# Shaping a minibinder against a DUF2007 protein

The target was a small DUF2007 domain-containing protein from Sphingobacteriaceae. Its binding site centred on a helix bearing both hydrophobic and charged side chains, beside the protein's C-terminal end.

Target sequence: MSNTWVKIYTSQQFIKSEIVRQVLVDYEIDAVLMNKQDSSYKFGNVEVYVHPDNFDKAVEIIIQNEL

Starting binder, a helical protein of 79 residues: SSISREERIEMYKEMLRMIDKDPKLFDRLVKIAEKDDLESAKKVREELKGKDEESYNFVKMFIRFYEENREVIARANAQ

Folding the sequences together gives this model.
Amino acid sequence: MSNTWVKIYTSQQFIKSEIVRQVLVDYEIDAVLMNKQDSSYKFGNVEVYVHPDNFDKAVEIIIQNEL
Amino acid sequence: SSISREERIEMYKEMLRMIDKDPKLFDRLVKIAEKDDLESAKKVREELKGKDEESYNFVKMFIRFYEENREVIARANAQ
């Protein structure tokens, strides 16, 4: 299994991605936020990444909490 | 003393719902947050108090989220 962290969530709204990251951390899943938005025009996405070993659990958490 | 995980998640779900329901209010709050202008956000909150309780509660939650997460937001904007 690759050790490269994988994208679990993406949104054009920073707060949505940050909420997802915080919920995952609440469930003891390490998650990092990657802000790929252009600050001037707000194009792009804010992404959340998890280790591949935690991907299935993270997906389950997102679905169970209707995120 | 502290709110439960369940209560925090319900608050987050309500925030997500309001972002979709009232994108104009959300856009206004985002522009205020980009300037780190807490006083303007509090004025928006007071404009709604007693007039639109749903939006008042949303702005209250937004301000709380902003205050609790200033470092994370600042770091994300610096990237």

All structures and binding effects described here were predicted by computation, and none was measured. Each variant carried mutations in the binder and was compared with the reference, the best design up to that point.

## The hydrophobic centre and helix 4

The first variant combined L to E at position 16 with F to M at position 62, and was predicted to destabilize the complex severely. Binder L16, in helix 1, had rested against target K16 and I19, and binder F62, in helix 4, against target I15. The variant could not be placed reliably on the target. Burying a charge was a plausible cause, although the mutations were not separated.

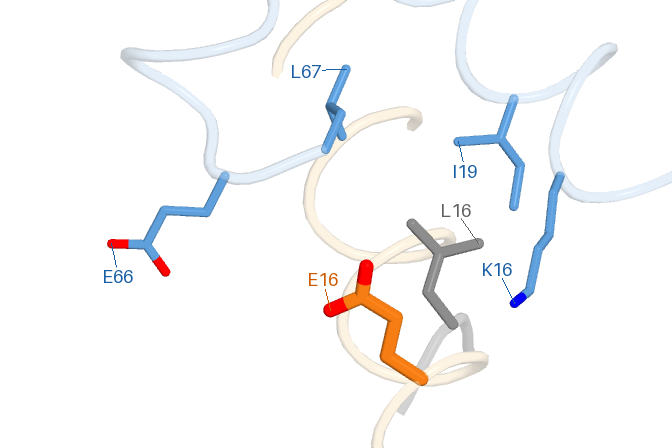
L to E at position 16, overlaid on the earlier pose, with the old side chain gray, the new one orange, and target K16, I19, E66 and L67 blue. Only one of the repeated predictions is pictured each time, with dashes for its possible hydrogen bonds; some don't hold up in repeat predictions, and the text doesn't count them.

A to I at position 76 was predicted to be tolerated, with no clear gain. Near the end of helix 4, alanine had touched target F14 and made a backbone hydrogen bond to target N35. Isoleucine lay against target F14, L33 and N35 without that bond, apparently an even trade. Alanine stayed.

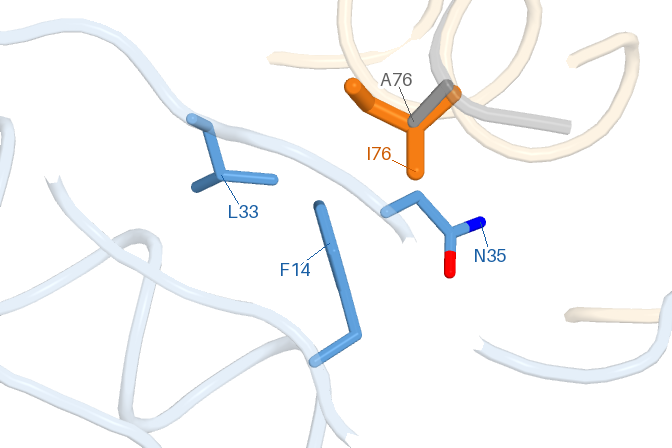
A to I at position 76, beside target F14, L33 and N35.

Pairing D to P at position 20 with A to I at position 76 gave a poorer predicted binder. Binder D20's salt bridge to target K16 disappeared, while binder I76 touched target F14 and L33. Since the isoleucine alone had been neutral, proline was the likely cause: it lacks a backbone amide hydrogen and may have disturbed helix 1.

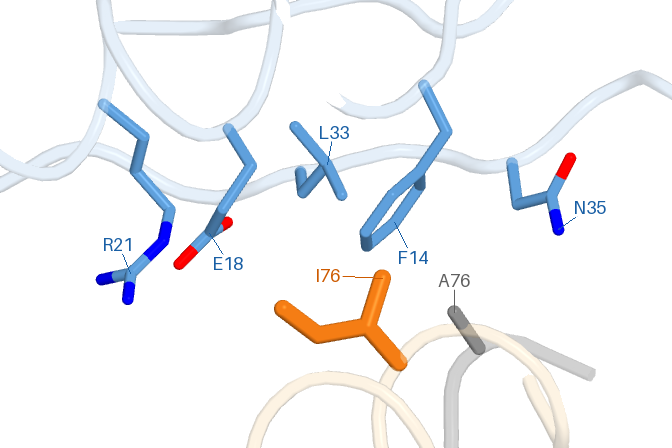
A to I at position 76, with target F14, E18, R21, L33 and N35.

For I to K at position 73, the predicted effect was negative. This helix 4 isoleucine had leaned on target F14, whereas lysine found no lasting partner, and binder A76 lost its hydrogen bond to target N35. The aromatic ring probably suited a hydrophobic neighbour here better than a flexible, charged one.

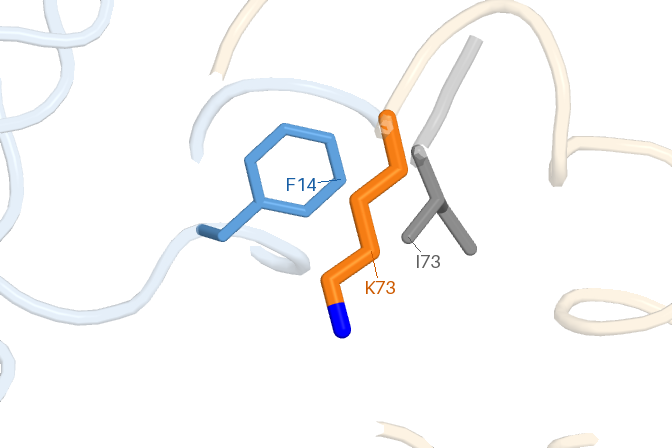
I to K at position 73, next to target F14.

V to K at position 72 was predicted to boost binding, and the variant became the reference. Valine had only grazed target F14 and E18. Lysine lay against both and formed a salt bridge with E18, despite the nearby positive charge of target R21. Its longer reach from helix 4 probably helped, even though a few contacts elsewhere were lost.

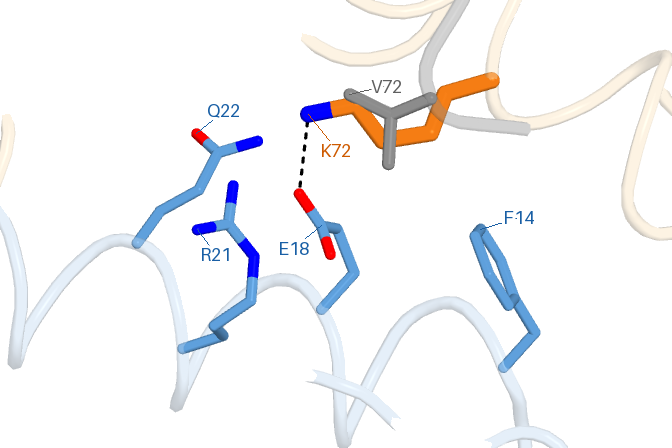
V to K at position 72, among target F14, E18, R21 and Q22.

## Helices 1 and 2

L to V at position 16 left predicted binding essentially unchanged and was not kept. Leucine had reached target K16, I19 and L67, while the shorter valine retained only I19. Covering that hydrophobic target residue was apparently enough to match the reference.

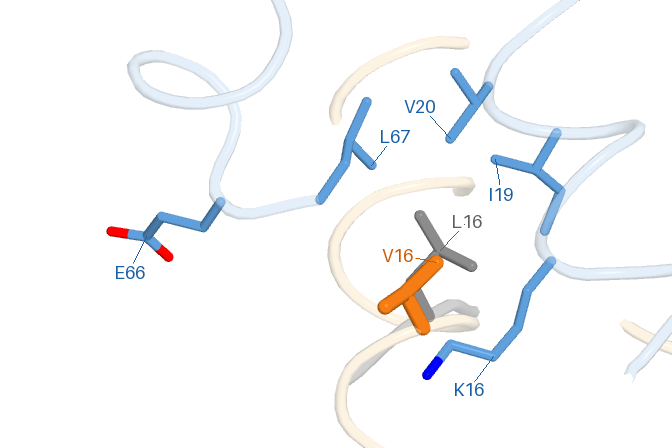
L to V at position 16, facing target K16, I19, V20 and L67.

Together, I to D at position 19 and D to E at position 20 were predicted to be highly damaging. Binder I19 had rested on target K16, and its replacement formed a salt bridge there instead, while binder E20 failed to keep its predecessor's bridge. Binder F26 also left target I15. Moving the ion pair along helix 1 seemingly did not repay the lost hydrophobic contact.

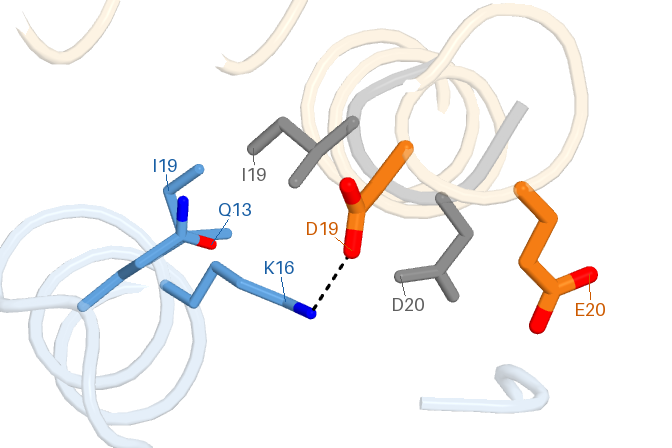
I to D at position 19 and D to E at position 20, near target Q13, K16 and I19.

R to K at position 5 with F to M at position 26 was predicted to diminish binding. In helix 1, lysine still touched target D26 but lacked arginine's hydrogen bond to its backbone. In helix 2, methionine kept the contact with target I15 but lost the one the broad ring had made with target Q13. Either loss could have mattered.

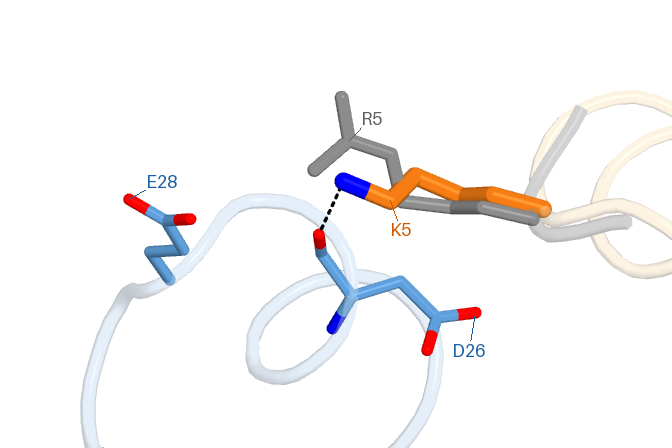
R to K at position 5, beside target D26 and E28.

V to G at position 30 produced a poorer predicted binder. Valine had merely brushed target Q13 and I15, and glycine made no persistent contact, so the direct contacts explained little. Glycine makes a backbone flexible and may have loosened helix 2.

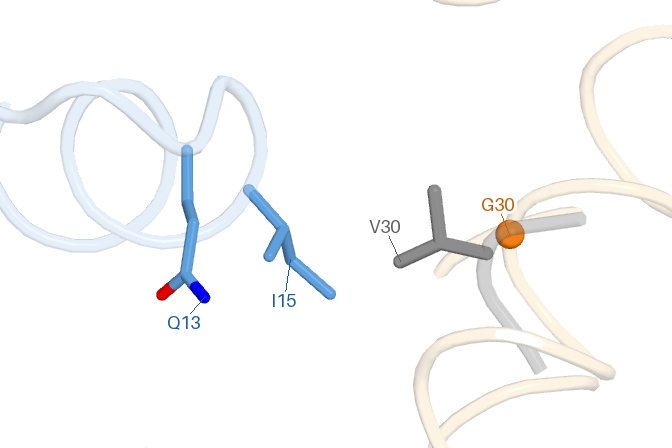
V to G at position 30, near target Q13 and I15.

## Along the target's central helix

N to Y at position 69 was predicted to destabilize the complex strongly. From helix 4, asparagine had formed a hydrogen bond with target Q22. Tyrosine gave that up and lay against target F14, while binder M15 lost contact with target I19. The site appeared to suit a compact polar group better than a bulky ring.

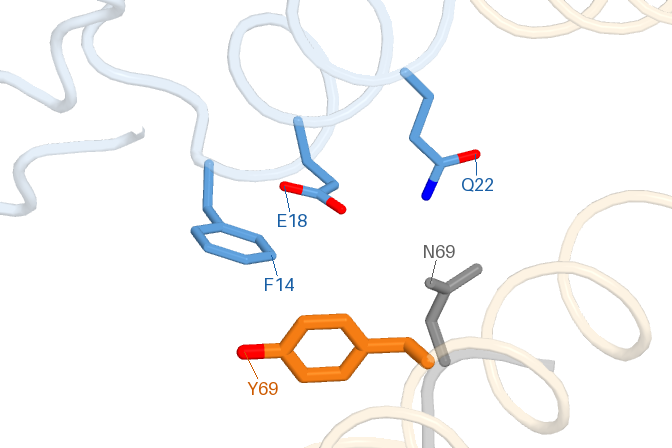
N to Y at position 69, with target F14, E18 and Q22.

The combination of I to V at position 9 and L to F at position 16 was predicted to be advantageous, and both mutations entered the reference. Binder V9 kept target Y27 but lost target D26. Binder F16 retained leucine's partners and added target V20, suggesting that the ring filled this hydrophobic patch more completely, though its effect was not isolated. Meanwhile, binder D20 lost its salt bridge to target K16.

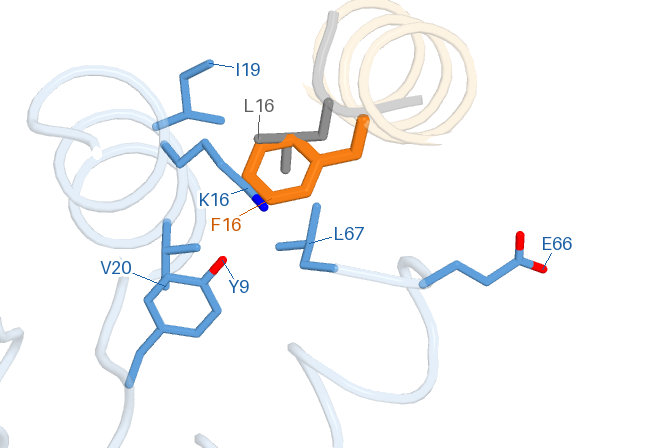
L to F at position 16, among target K16, I19, V20 and L67.

V to I at position 9 with D to K at position 20 was predicted to stabilize the complex, and this variant took over as the reference. The restored isoleucine regained target D26. Binder K20 donated a hydrogen bond to the backbone of target E66, whereas aspartate had been left without a stable partner. A long, positive side chain plausibly suited the target's acidic C-terminal end, but either mutation could have contributed.

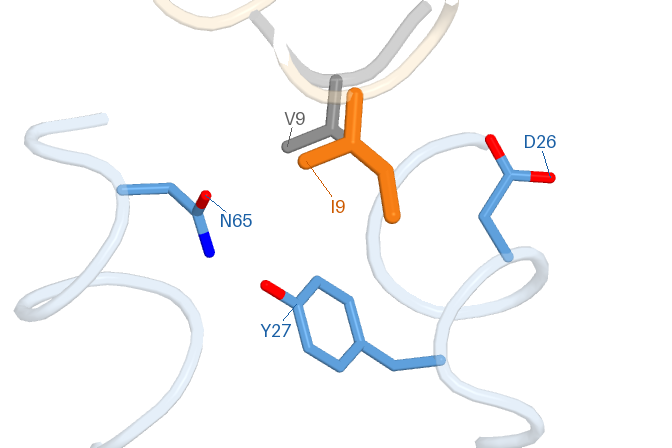
V to I at position 9, beside target D26, Y27 and N65.

With F to Y at position 16 and I to M at position 73, the predicted effect was strongly negative. Tyrosine formed hydrogen bonds to target Y9 and the backbone of target K16, but lost target V20. Methionine kept target F14 and lost target I15. A buried hydroxyl must give up its bonds to water, so the new bonds may not have offset the reduced packing at both positions.

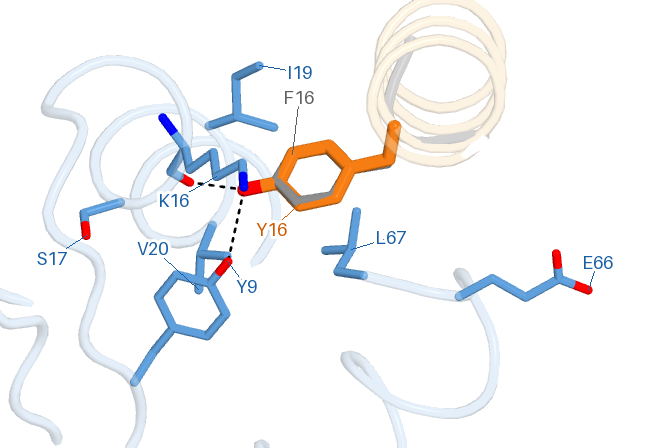
F to Y at position 16, with target Y9, K16, I19, V20 and L67.

K to I at position 72 was predicted to be tolerated without benefit, so lysine remained. Isoleucine still touched target E18, but the salt bridge and the contact with target F14 vanished, as did the like-charge pairing with target R21. These changes may have cancelled, which suggested that the salt bridge itself was dispensable.

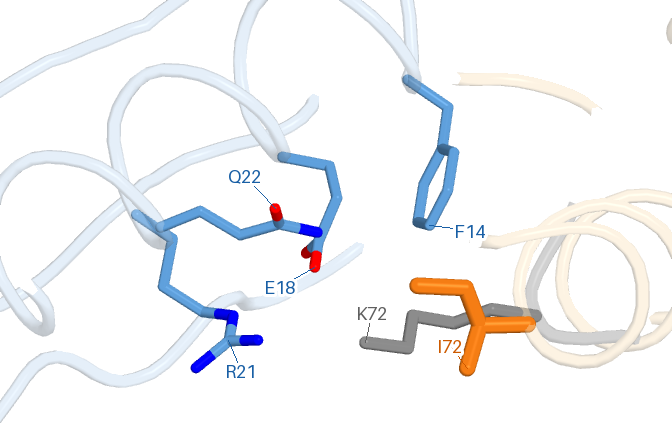
K to I at position 72, near target F14, E18, R21 and Q22.

## The acidic edge and the aromatic contacts

R to E at position 5 plus A to W at position 33 was predicted to diminish binding. Arginine had bonded to the backbone of target D26 and formed a salt bridge with target E28. Glutamate lost both interactions and put a negative charge beside D26, probably causing repulsion. In helix 2, alanine had skimmed target I15, and tryptophan made no lasting contact despite its size. Its share of the effect was unclear.

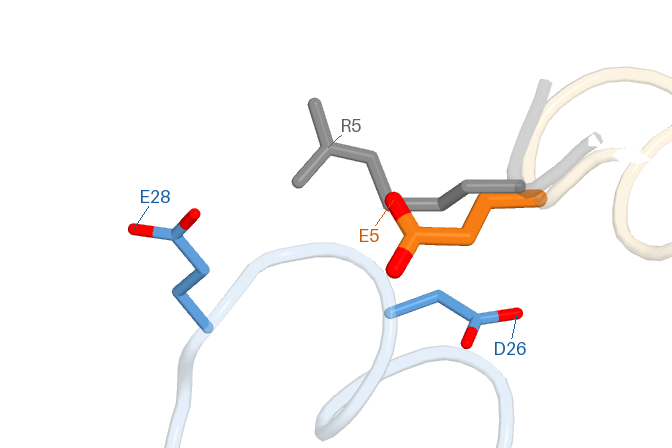
R to E at position 5, facing target D26 and E28.

The variant with F to L at position 16 and F to Y at position 65 was a much poorer predicted binder. Binder F16 had covered target K16, I19, V20 and L67, and binder F65 had covered target I15, E18 and I19. No dependable arrangement of the new complex emerged. Because leucine had served in earlier references, suspicion fell on the added hydroxyl at position 65, though it was never tested alone.

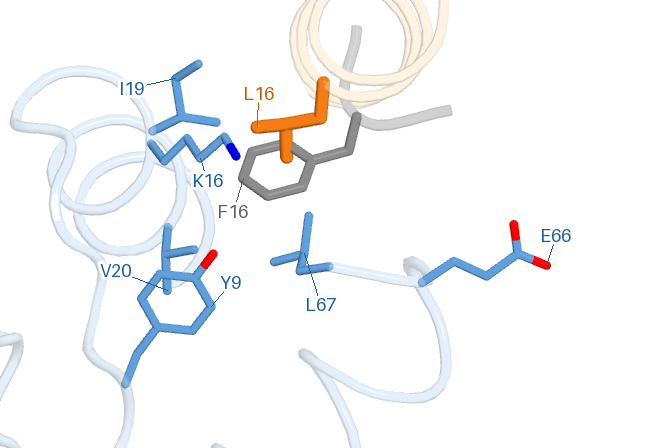
F to L at position 16, with target K16, I19, V20 and L67.

## Toward the end of helix 4

N to V at position 69 with A to T at position 76 was predicted to be damaging. Valine's side chain could not replace the hydrogen bond to target Q22 and only grazed target E18 and Q22. Threonine touched target N35 in place of F14, and binder F26 and I73 both lost target I15. The result was consistent with a role for the asparagine's bond, without isolating it.

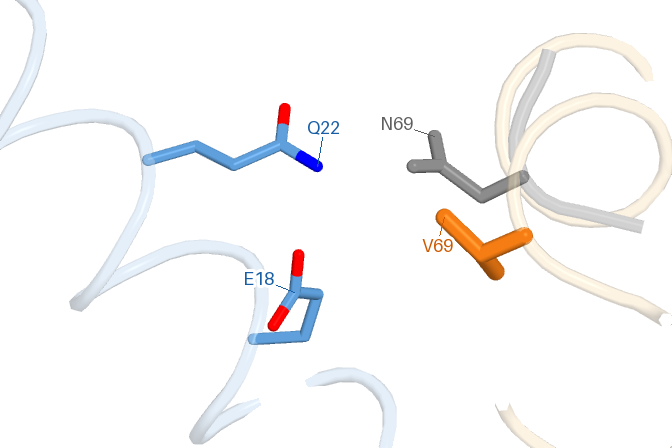
N to V at position 69, beside target E18 and Q22.

For A to M at position 78, the predicted effect was neutral, and the reference stood. Alanine had no regular target partner, and methionine only just reached target S39. The position probably lay too far toward the periphery to matter.

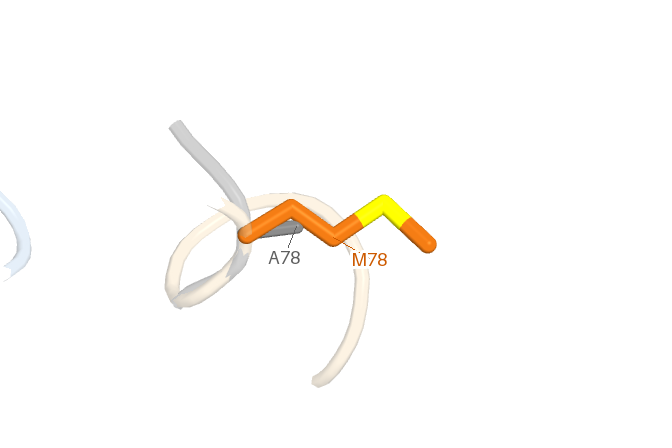
A to M at position 78, with no target residue close enough to be drawn.

## What the target wants from a binder

The best design carried L to F at position 16, D to K at position 20 and V to K at position 72. It was a far better predicted binder than the start, and its interface was modelled with confidence.

Final sequence: SSISREERIEMYKEMFRMIKKDPKLFDRLVKIAEKDDLESAKKVREELKGKDEESYNFVKMFIRFYEENREKIARANAQ

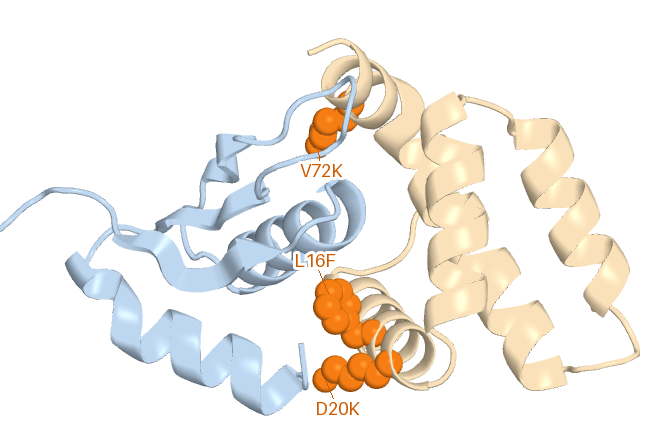
The final complex, with the target pale blue, the binder pale orange and the side chains that differ from the start as orange spheres.

The predictions favored hydrophobic cover over target F14, I15, I19 and V20, supplied by binder F16, F26, F62, F65 and I73. Position 16 accepted leucine or valine, but the best designs had phenylalanine. Beside this patch, binder Y12 and N69 formed hydrogen bonds with target Q22, and the compact, polar asparagine was preferred at position 69.

Around the rim, the predictions favored long, positive side chains: binder R5 and R8 at the acidic edge around target D26, and binder K20 at the backbone of target E66. Position 72 did best with a side chain that reached target E18, whether lysine or isoleucine, while positions 76 and 78 allowed some variation.

The predictions argued against lysine at binder position 73, tyrosine at 69 and glycine at 30. With less certainty, because the mutations came in pairs, they also disfavored acidic residues at 5, 16 and 19, proline at 20, and a hydroxyl on the rings at 16 and 65.